The site on this acyl-homoserine-lactone synthase from Pseudomonadota poses a mixed chemical problem. A helix and a neighboring strand present several arginines, a lysine and a glutamate, interspersed with nonpolar side chains and flanked by loops rich in glycine and proline. A binder has to cover the nonpolar patches while leaving each charged group either a partner or access to water.

The target sequence is: MNVISGAAAELSSELFSKISSYRHKVFVETLQWKLETKDGAELDQFDHADTVYVVAQDNQGEVNGCARLLPTNQPYLLSEVFPQLLKGAAPPCTTEVWELSRFAAVDFSKKNETPLAQVSSSNAYQLLQASIDCAARRGAKRLITVSPIGIERWLLRGGFKAHRSGPPMLIDGHRIFACLIDV

The starting design, a helical minibinder of 71 residues, is: SEEEFYNEISRKLSNLMRKIVKIIKKTKDPKKKKIAEDLLDQAEAVIDSVDPKILEKVYKKVRKKFKKEFE

Here is the predicted structure of the unmutated complex.
């Protein structure tokens, strides 16, 4: 697993295209999230020139992991789309808290493993650690996520310091919650 | 408030679970490891509950046993 990170403007257009296609394959095709897509690419209003990405590639250059990082002093997914998860508390708005979203470590070249089974792999923990390190280099002291139920257990078993902000809620058929991760 | 209570108790349970995971990873005593694994299973069964009373009940039970065995 070869991991690189950078703002969208710092990535080649070829790599950015691979990221958006990988997101489509994971979140739309495999997980069947109801997301806006265009020509096999999954992007939303939070994907812009300053958006930070963490990308994993195999030895063939194919993307097998991704993560998106946004500072909370600018618009981000939790504050704009899911503020109800915070039960009336103000969303973070600081350069010391970054949002982690679009996190996946599925390797589609592995024919004998399901995409969901790979979430518990050491590769997923390695990608998460790389995402935390990337955010830390940019000044973050915490990450915040909108995560499905079960992610806190996964984080704790991996040795990460995590807790929730508010109880899980059922939204569009998915039970999700706001999760905080210490950097 | 109810939200503050939920956040407080869920944080306490998460912190206790982290301590239990550390013991499971480092202990050389198989009896202590089994006790820690059982405590972790109990906490994991409820951590996703929306009901803070369920979280508090399990937290107090697990915390009491954890203190007796490991502190």
């Amino acid at each position: 697993m070869n991991v690189i990170s950078g703002a969208a403007a710092e990535l080649s257009s070829e790599l950015f295209s691979k990221i958006s296609s990988y997101r489509h394959k994971v979140f739309v095709e495999t997980l069947q999230w109801k997301l806006e897509t265009k020509d096999g690419a999954e992007l939303d209003q939070f994907d812009h020139a300053d958006t930070v990405y963490v990308v994993a590639q195999d030895n063939q250059g194919e993307v097998n992991g991704c993560a998106r990082l946004l500072p909370t002093n600018q618009p981000y997914l939790l504050s704009e789309v899911f503020p109800q998860l915070l039960k009336g508390a103000a969303p973070p708005c600081t350069t010391e808290v970054w949002e982690l979203s679009r996190f996946a470590a599925v390797d589609f070249s592995k024919k004998n493993e399901t995409p969901l089974a790979q979430v518990s792999s050491s590769n997923a923990y390695q990608l998460l650690q790389a995402s935390i390190d990337c955010a830390a280099r940019r000044g973050a002291k915490r990450l915040i996520t909108v995560s499905p139920i079960g992610i806190e257990r996964w984080l704790l078993r991996g040795g990460f310091k995590a807790h929730r902000s508010g109880p899980p809620m059922l939204i569009d058929g998915h039970r999700i919650f706001a999760c905080l991760i210490d950097v | 408030s109810e939200e503050e209570f939920y956040n407080e108790i869920s944080r306490k349970l998460s912190n206790l679970m982290r301590k239990i995971v550390k013991i499971i990873k480092k202990t050389k005593d198989p009896k202590k490891k089994k006790i820690a694994e059982d405590l972790l299973d109990q906490a994991e069964a409820v951590i996703d509950s929306v009901d803070p009373k369920i979280l508090e009940k399990v937290y107090k039970k697990v915390r009491k046993k954890f203190k007796k065995e490991f502190e």

Every structure and binding outcome described here is inferred by computation, and none is measured. Each round edits the parent sequence, meaning the best binder so far.

## Round 1: Position 48

The edit p.Asp48Glu makes the design less likely to bind, by the model. In the parent sequence, Asp48 sits in a binder loop, rests against target Ile149 and forms salt bridges with target Arg153 and Arg164. The glutamate variant has no reliably predicted pose. Because glutamate keeps the charge and adds one methylene group, the result suggests that the reach of the acid matters here.

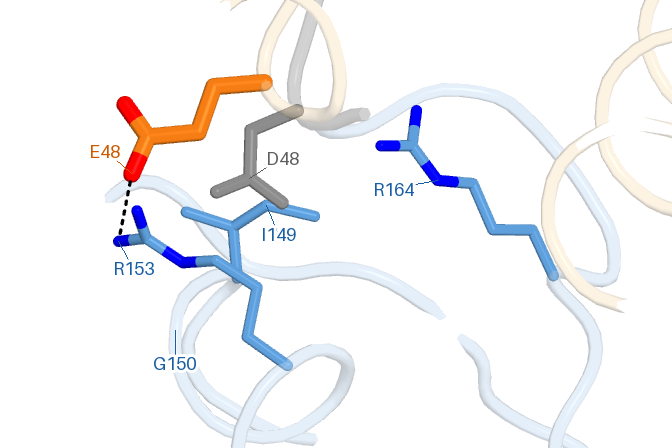
The p.Asp48Glu edit, with the old side chain in gray, the new one in orange, and target Ile149, Gly150, Arg153 and Arg164 in blue. In every panel, a dashed line is a polar contact in that particular model; the text follows the consensus of the predictions, so the two can differ.

## Round 2: Position 55

With p.Leu55Lys, the model finds the design far more likely to bind, and the edit is carried forward. Leu55, in the binder's third helix, has no consistent contact with the target. The lysine lies near target Arg164, a like charge, and binder Tyr6 loses its hydrogen bond to that arginine. These contacts do not explain the gain.

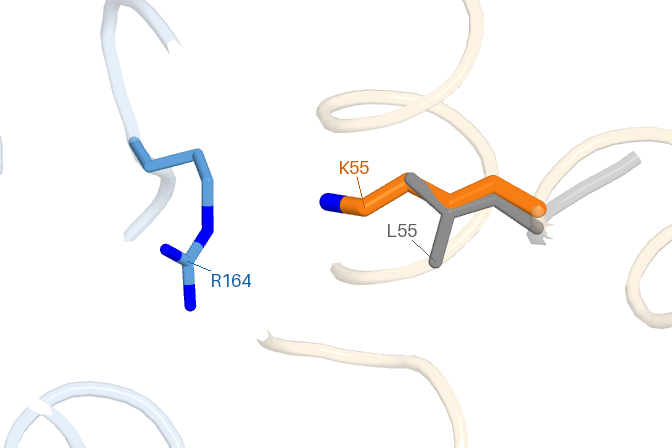
The p.Leu55Lys edit beside target Arg164.

## Round 3: Position 18

Predicted binding becomes far less likely with p.Arg18Tyr, so the parent sequence stands. Arg18, in the binder's first helix, lies against target Lys161. Tyrosine replaces a flexible, charged chain with a rigid ring, which this version of the binder may accommodate poorly. The variant cannot be placed with confidence, leaving the cause uncertain.

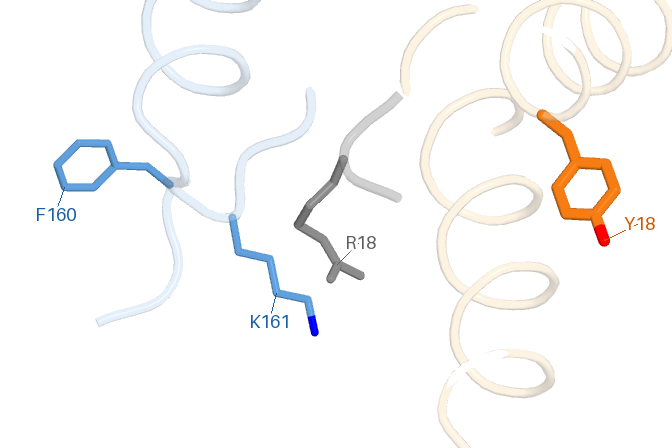
The p.Arg18Tyr variant laid onto the earlier design's pose, with target Phe160 and Lys161.

## Round 4: Position 48

The p.Asp48Ile variant is far less likely to bind, by the model, and is discarded. No dependable pose emerges. Isoleucine could in principle suit target Ile149, but it cannot replace the aspartate's salt bridges to target Arg153 and Arg164. Together with the glutamate result, this points to a need for both negative charge and a short side chain.

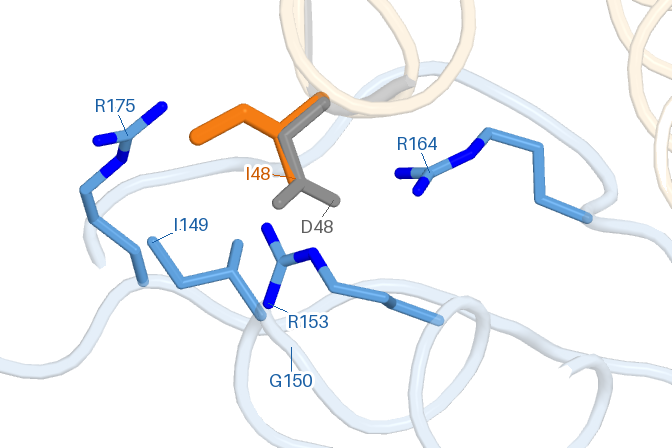
The p.Asp48Ile variant laid onto the earlier design's pose, near target Ile149, Arg153, Arg164 and Arg175.

## Round 5: Positions 15 and 47

Together, p.Asn15Asp/p.Ile47Leu make binding more likely in the model, and both enter the parent sequence. Position 15, in the binder's first helix, has no stable target contact before or after. In the binder loop, Leu47 keeps the isoleucine's packing against target Glu152 and its backbone hydrogen bond to target Arg164, and also touches target Arg153.

Leucine branches farther from the backbone, which may improve the fit, while aspartate may complement the site's positive charge from a distance. Neither edit is tested alone, so neither can take the credit.

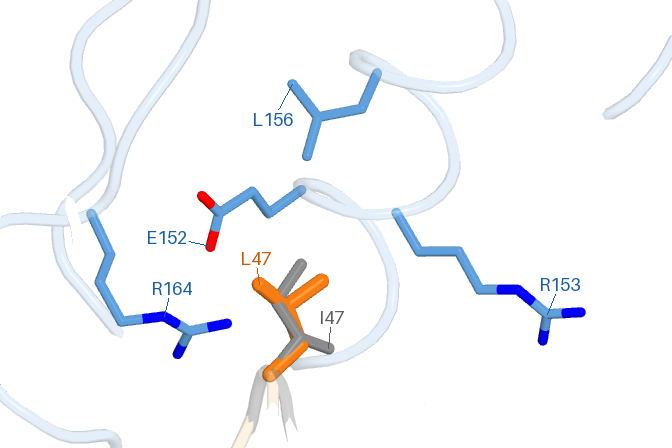
The p.Ile47Leu edit among target Glu152, Arg153, Leu156 and Arg164.

## Round 6: Positions 11 and 44

The model rates p.Arg11His/p.Glu44Tyr far less likely to bind, and the pair is dropped. In the binder's first helix, His11 lies against target His163, as the arginine does. In its second helix, Glu44 forms salt bridges with target Arg153 and Arg157, whereas Tyr44 touches both and hydrogen bonds to Arg157 without offering a charge.

Binder Asp41 also loses its salt bridge to target Arg157, and binder Ser14 its contact with target His163. Lost charge pairing is a plausible cause, though the histidine may contribute too.

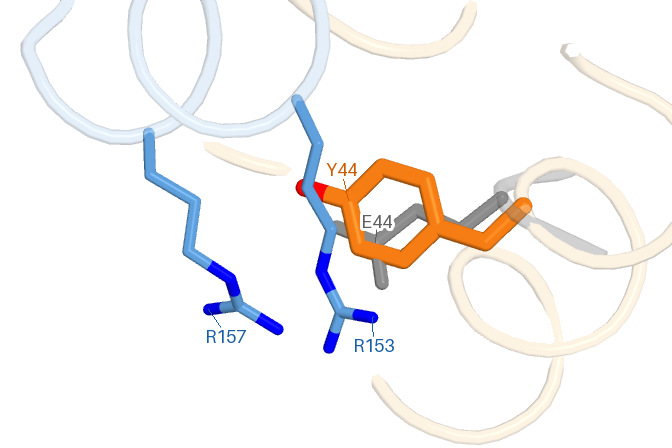
The p.Glu44Tyr edit with target Arg153 and Arg157.

## Round 7: Position 47

After p.Leu47Glu, modelled binding is far less likely, and leucine stays. Binder Leu47 nestles against target Glu152 and Arg153, while the variant has no trustworthy pose. An acid might seem a good partner for the arginine, but it would also approach the target's glutamate. The position probably favors nonpolar packing along the carbon stems of these charged residues.

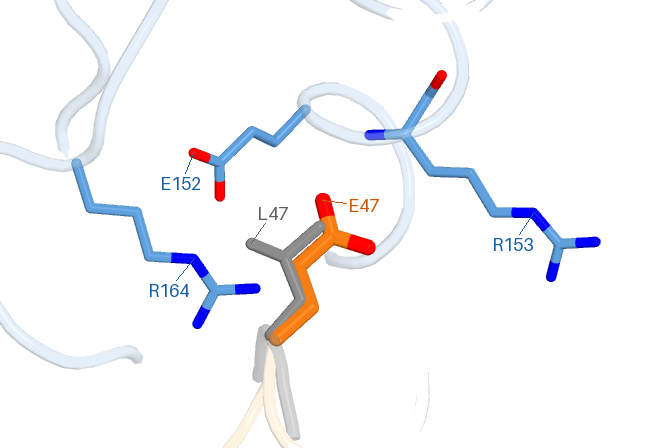
The p.Leu47Glu edit with target Glu152, Arg153 and Arg164.

## Round 8: Position 18

The charge reversal p.Arg18Asp leaves the design far less likely to bind, by the model, and is not kept. Binder Arg18 touches target Lys161 despite their like charges. Aspartate would remove that repulsion, yet the variant cannot be positioned reliably. Its short side chain may give up packing that matters more than charge.

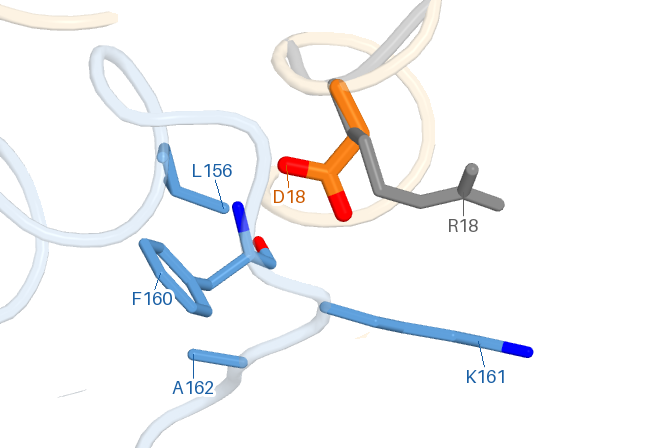
The p.Arg18Asp variant laid onto the earlier design's pose, with target Leu156, Phe160, Lys161 and Ala162.

## Round 9: Position 21

A design carrying p.Val21Glu is predicted to be less likely to bind, so valine remains. Val21, in the binder's first helix, leans on target Arg157. Glutamate instead forms a salt bridge with target Arg153, while binder Asp41 loses its bridge to target Arg157. The new ion pair apparently fails to repay the contacts it costs.

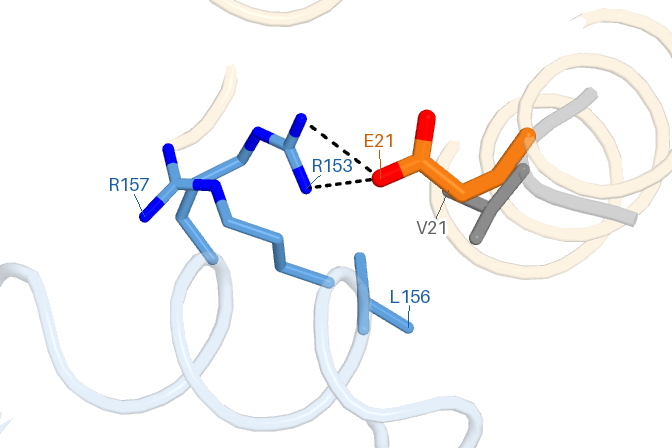
The p.Val21Glu edit near target Arg153, Leu156 and Arg157.

## Round 10: Position 50

With p.Val50Tyr, the design is about as likely to bind as before, by the model, and the parent sequence is retained. Val50, in the binder loop, covers target Pro167 and Pro168. Tyrosine keeps only the Pro168 contact and adds a hydrogen bond to target Arg175, in what looks like an even trade.

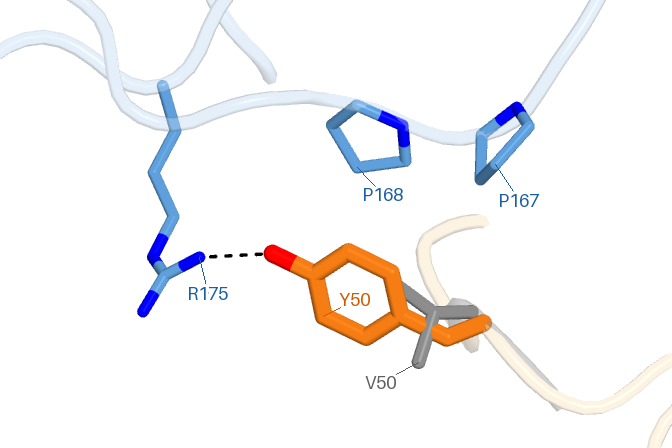
The p.Val50Tyr edit with target Pro167, Pro168 and Arg175.

## Round 11: Positions 6 and 7

The pair p.Tyr6Arg/p.Asn7His makes computed binding far less likely and is set aside. In the binder's first helix, Tyr6 lies across target Arg164, Gly166 and Pro167, and Asn7 hydrogen bonds to the backbone of that glycine. The variant's placement is uncertain. Arginine may lose the ring's packing and repel target Arg164, and histidine may miss the hydrogen bond, but the two effects cannot be separated.

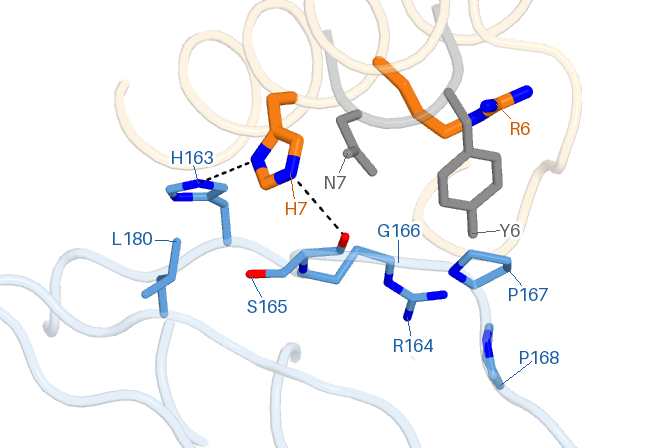
The p.Tyr6Arg/p.Asn7His edits beside the target stretch from His163 to Pro168.

## Round 12: Positions 14 and 44

By the model, p.Ser14Phe/p.Glu44Asp is less likely to bind, and neither edit is kept. Ser14, in the binder's first helix, hydrogen bonds to target Glu152 and touches target Leu156 and His163. Phenylalanine gives up that bond and spreads over target Glu152, Leu156, Lys161 and Ala162. The shorter acid at binder position 44 pairs with target Arg153 but no longer with Arg157.

Binder Asn7 and Arg18 gain contacts, while binder Val21, Lys25 and Asp41 all lose interactions with target Arg157. Releasing that arginine may outweigh the added packing, although either edit could be responsible.

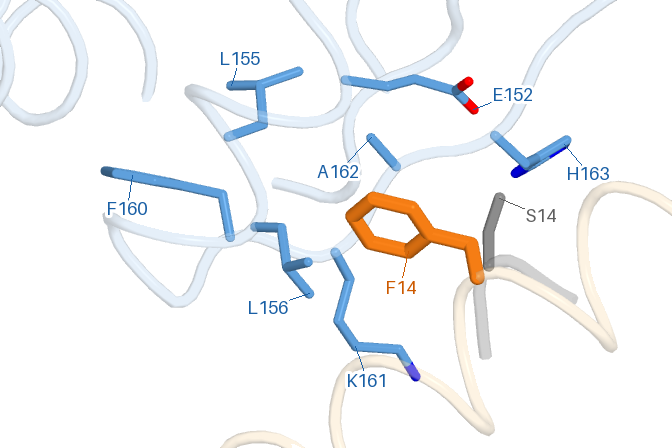
The p.Ser14Phe edit with target residues including Glu152, Leu156, Lys161, Ala162 and His163.

## Round 13: Position 11

The edit p.Arg11Gln yields a design far less likely to bind in the model, so arginine stays. Both side chains touch target His163, and the only loss is a hydrogen bond from binder Lys25 to the backbone of target Arg157. That hardly explains so large a drop. The sensitivity of this position does caution against blaming round 6 on tyrosine alone.

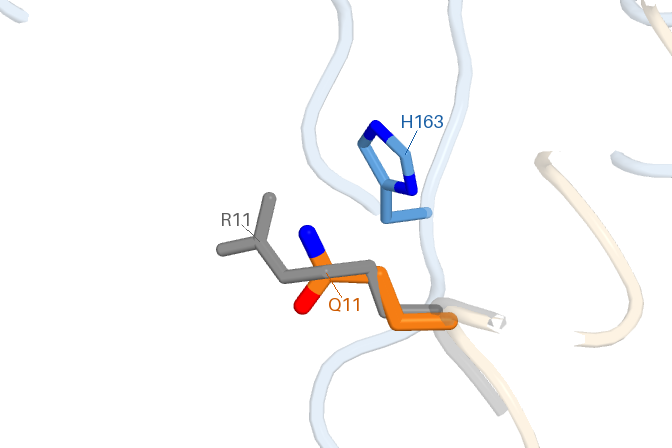
The p.Arg11Gln edit beside target His163.

## Round 14: Position 55

Binding is less likely with p.Lys55Asp, according to the model, and lysine is retained. Aspartate removes the like charge near target Arg164 but makes no lasting contact itself. Binder Val21, Lys25 and Leu40 gain packing on the target helix, while binder Tyr6 loses contact with target Arg164, and binder Asp41 and Glu44 lose their bridges to target Arg157. Position 55 may therefore act indirectly, by influencing how the binder sits.

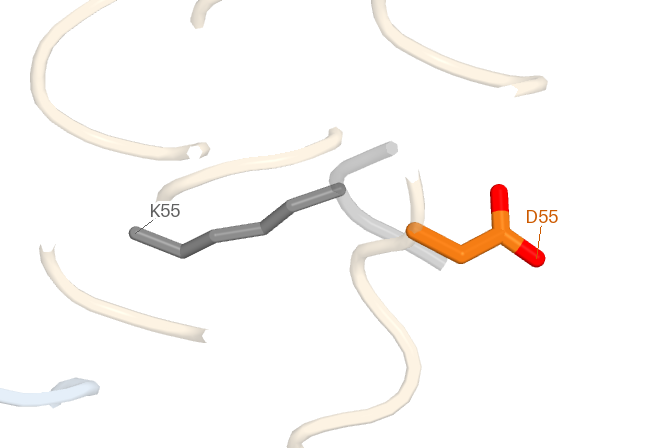
The p.Lys55Asp edit with the old binder laid onto the new pose and no target residue close enough to draw.

## Round 15: Position 18

Applied to the current parent sequence, p.Arg18Tyr makes the design more likely to bind, by the model, and is carried forward. Tyrosine keeps the contact with target Lys161, removes the like charge and extends onto target Gly159 and Phe160. A broad, neutral ring plausibly supplies packing that aspartate cannot.

The same edit makes predicted binding far less likely in round 3. The two parent sequences differ only by p.Asn15Asp/p.Ile47Leu, so its value appears to depend on one or both, though the contacts do not show how.

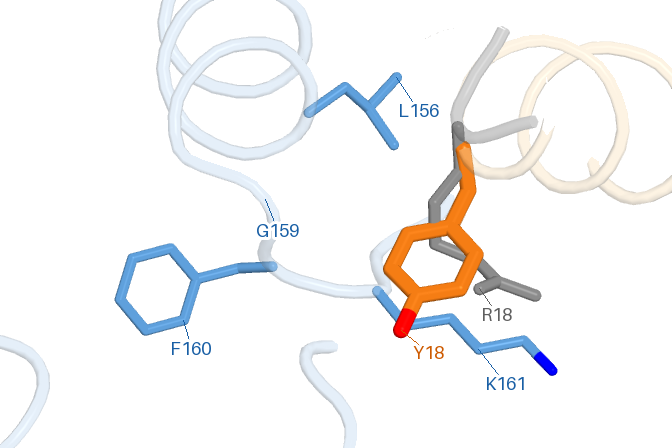
The p.Arg18Tyr edit with target Leu156, Gly159, Phe160 and Lys161.

## What the predictions favor

The best design carries p.Asn15Asp/p.Arg18Tyr/p.Ile47Leu/p.Leu55Lys. By the model, it is far more likely to bind than the starting design, and its interface is predicted with confidence.

Its sequence is: SEEEFYNEISRKLSDLMYKIVKIIKKTKDPKKKKIAEDLLDQAEAVLDSVDPKIKEKVYKKVRKKFKKEFE

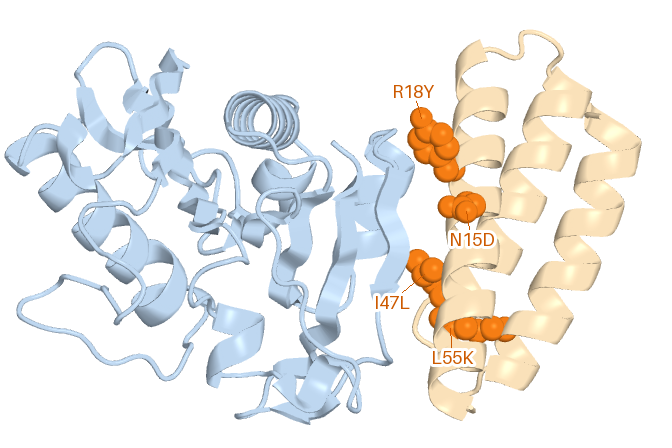
The whole final complex, with the target in pale blue, the binder in pale orange and the side chains that differ from the start as orange spheres.

The predictions favor well-placed acids facing the target's arginines: binder Asp41 at target Arg157, binder Glu44 reaching both Arg153 and Arg157, and the binder's short Asp48 at target Arg164. Around them they favor uncharged packing, with binder Leu47, Met17 and Val21 on the target helix, and binder Tyr6 and Val50 on its proline loop. Tyrosine is tolerated at binder position 50, and is preferred at 18 once Asp15 and Leu47 are present.

The favored design also keeps hydrogen bonds from binder Asn7, Arg11 and Ser14 to target Gly166, His163 and Glu152, respectively, along with binder Lys55, whose benefit remains unexplained. The predictions argue against lengthening or neutralizing binder Asp48, replacing binder Arg11, placing acids at binder positions 18, 21, 47 or 55 merely because the site is positive, and gaining new contacts at the expense of those around target Arg157.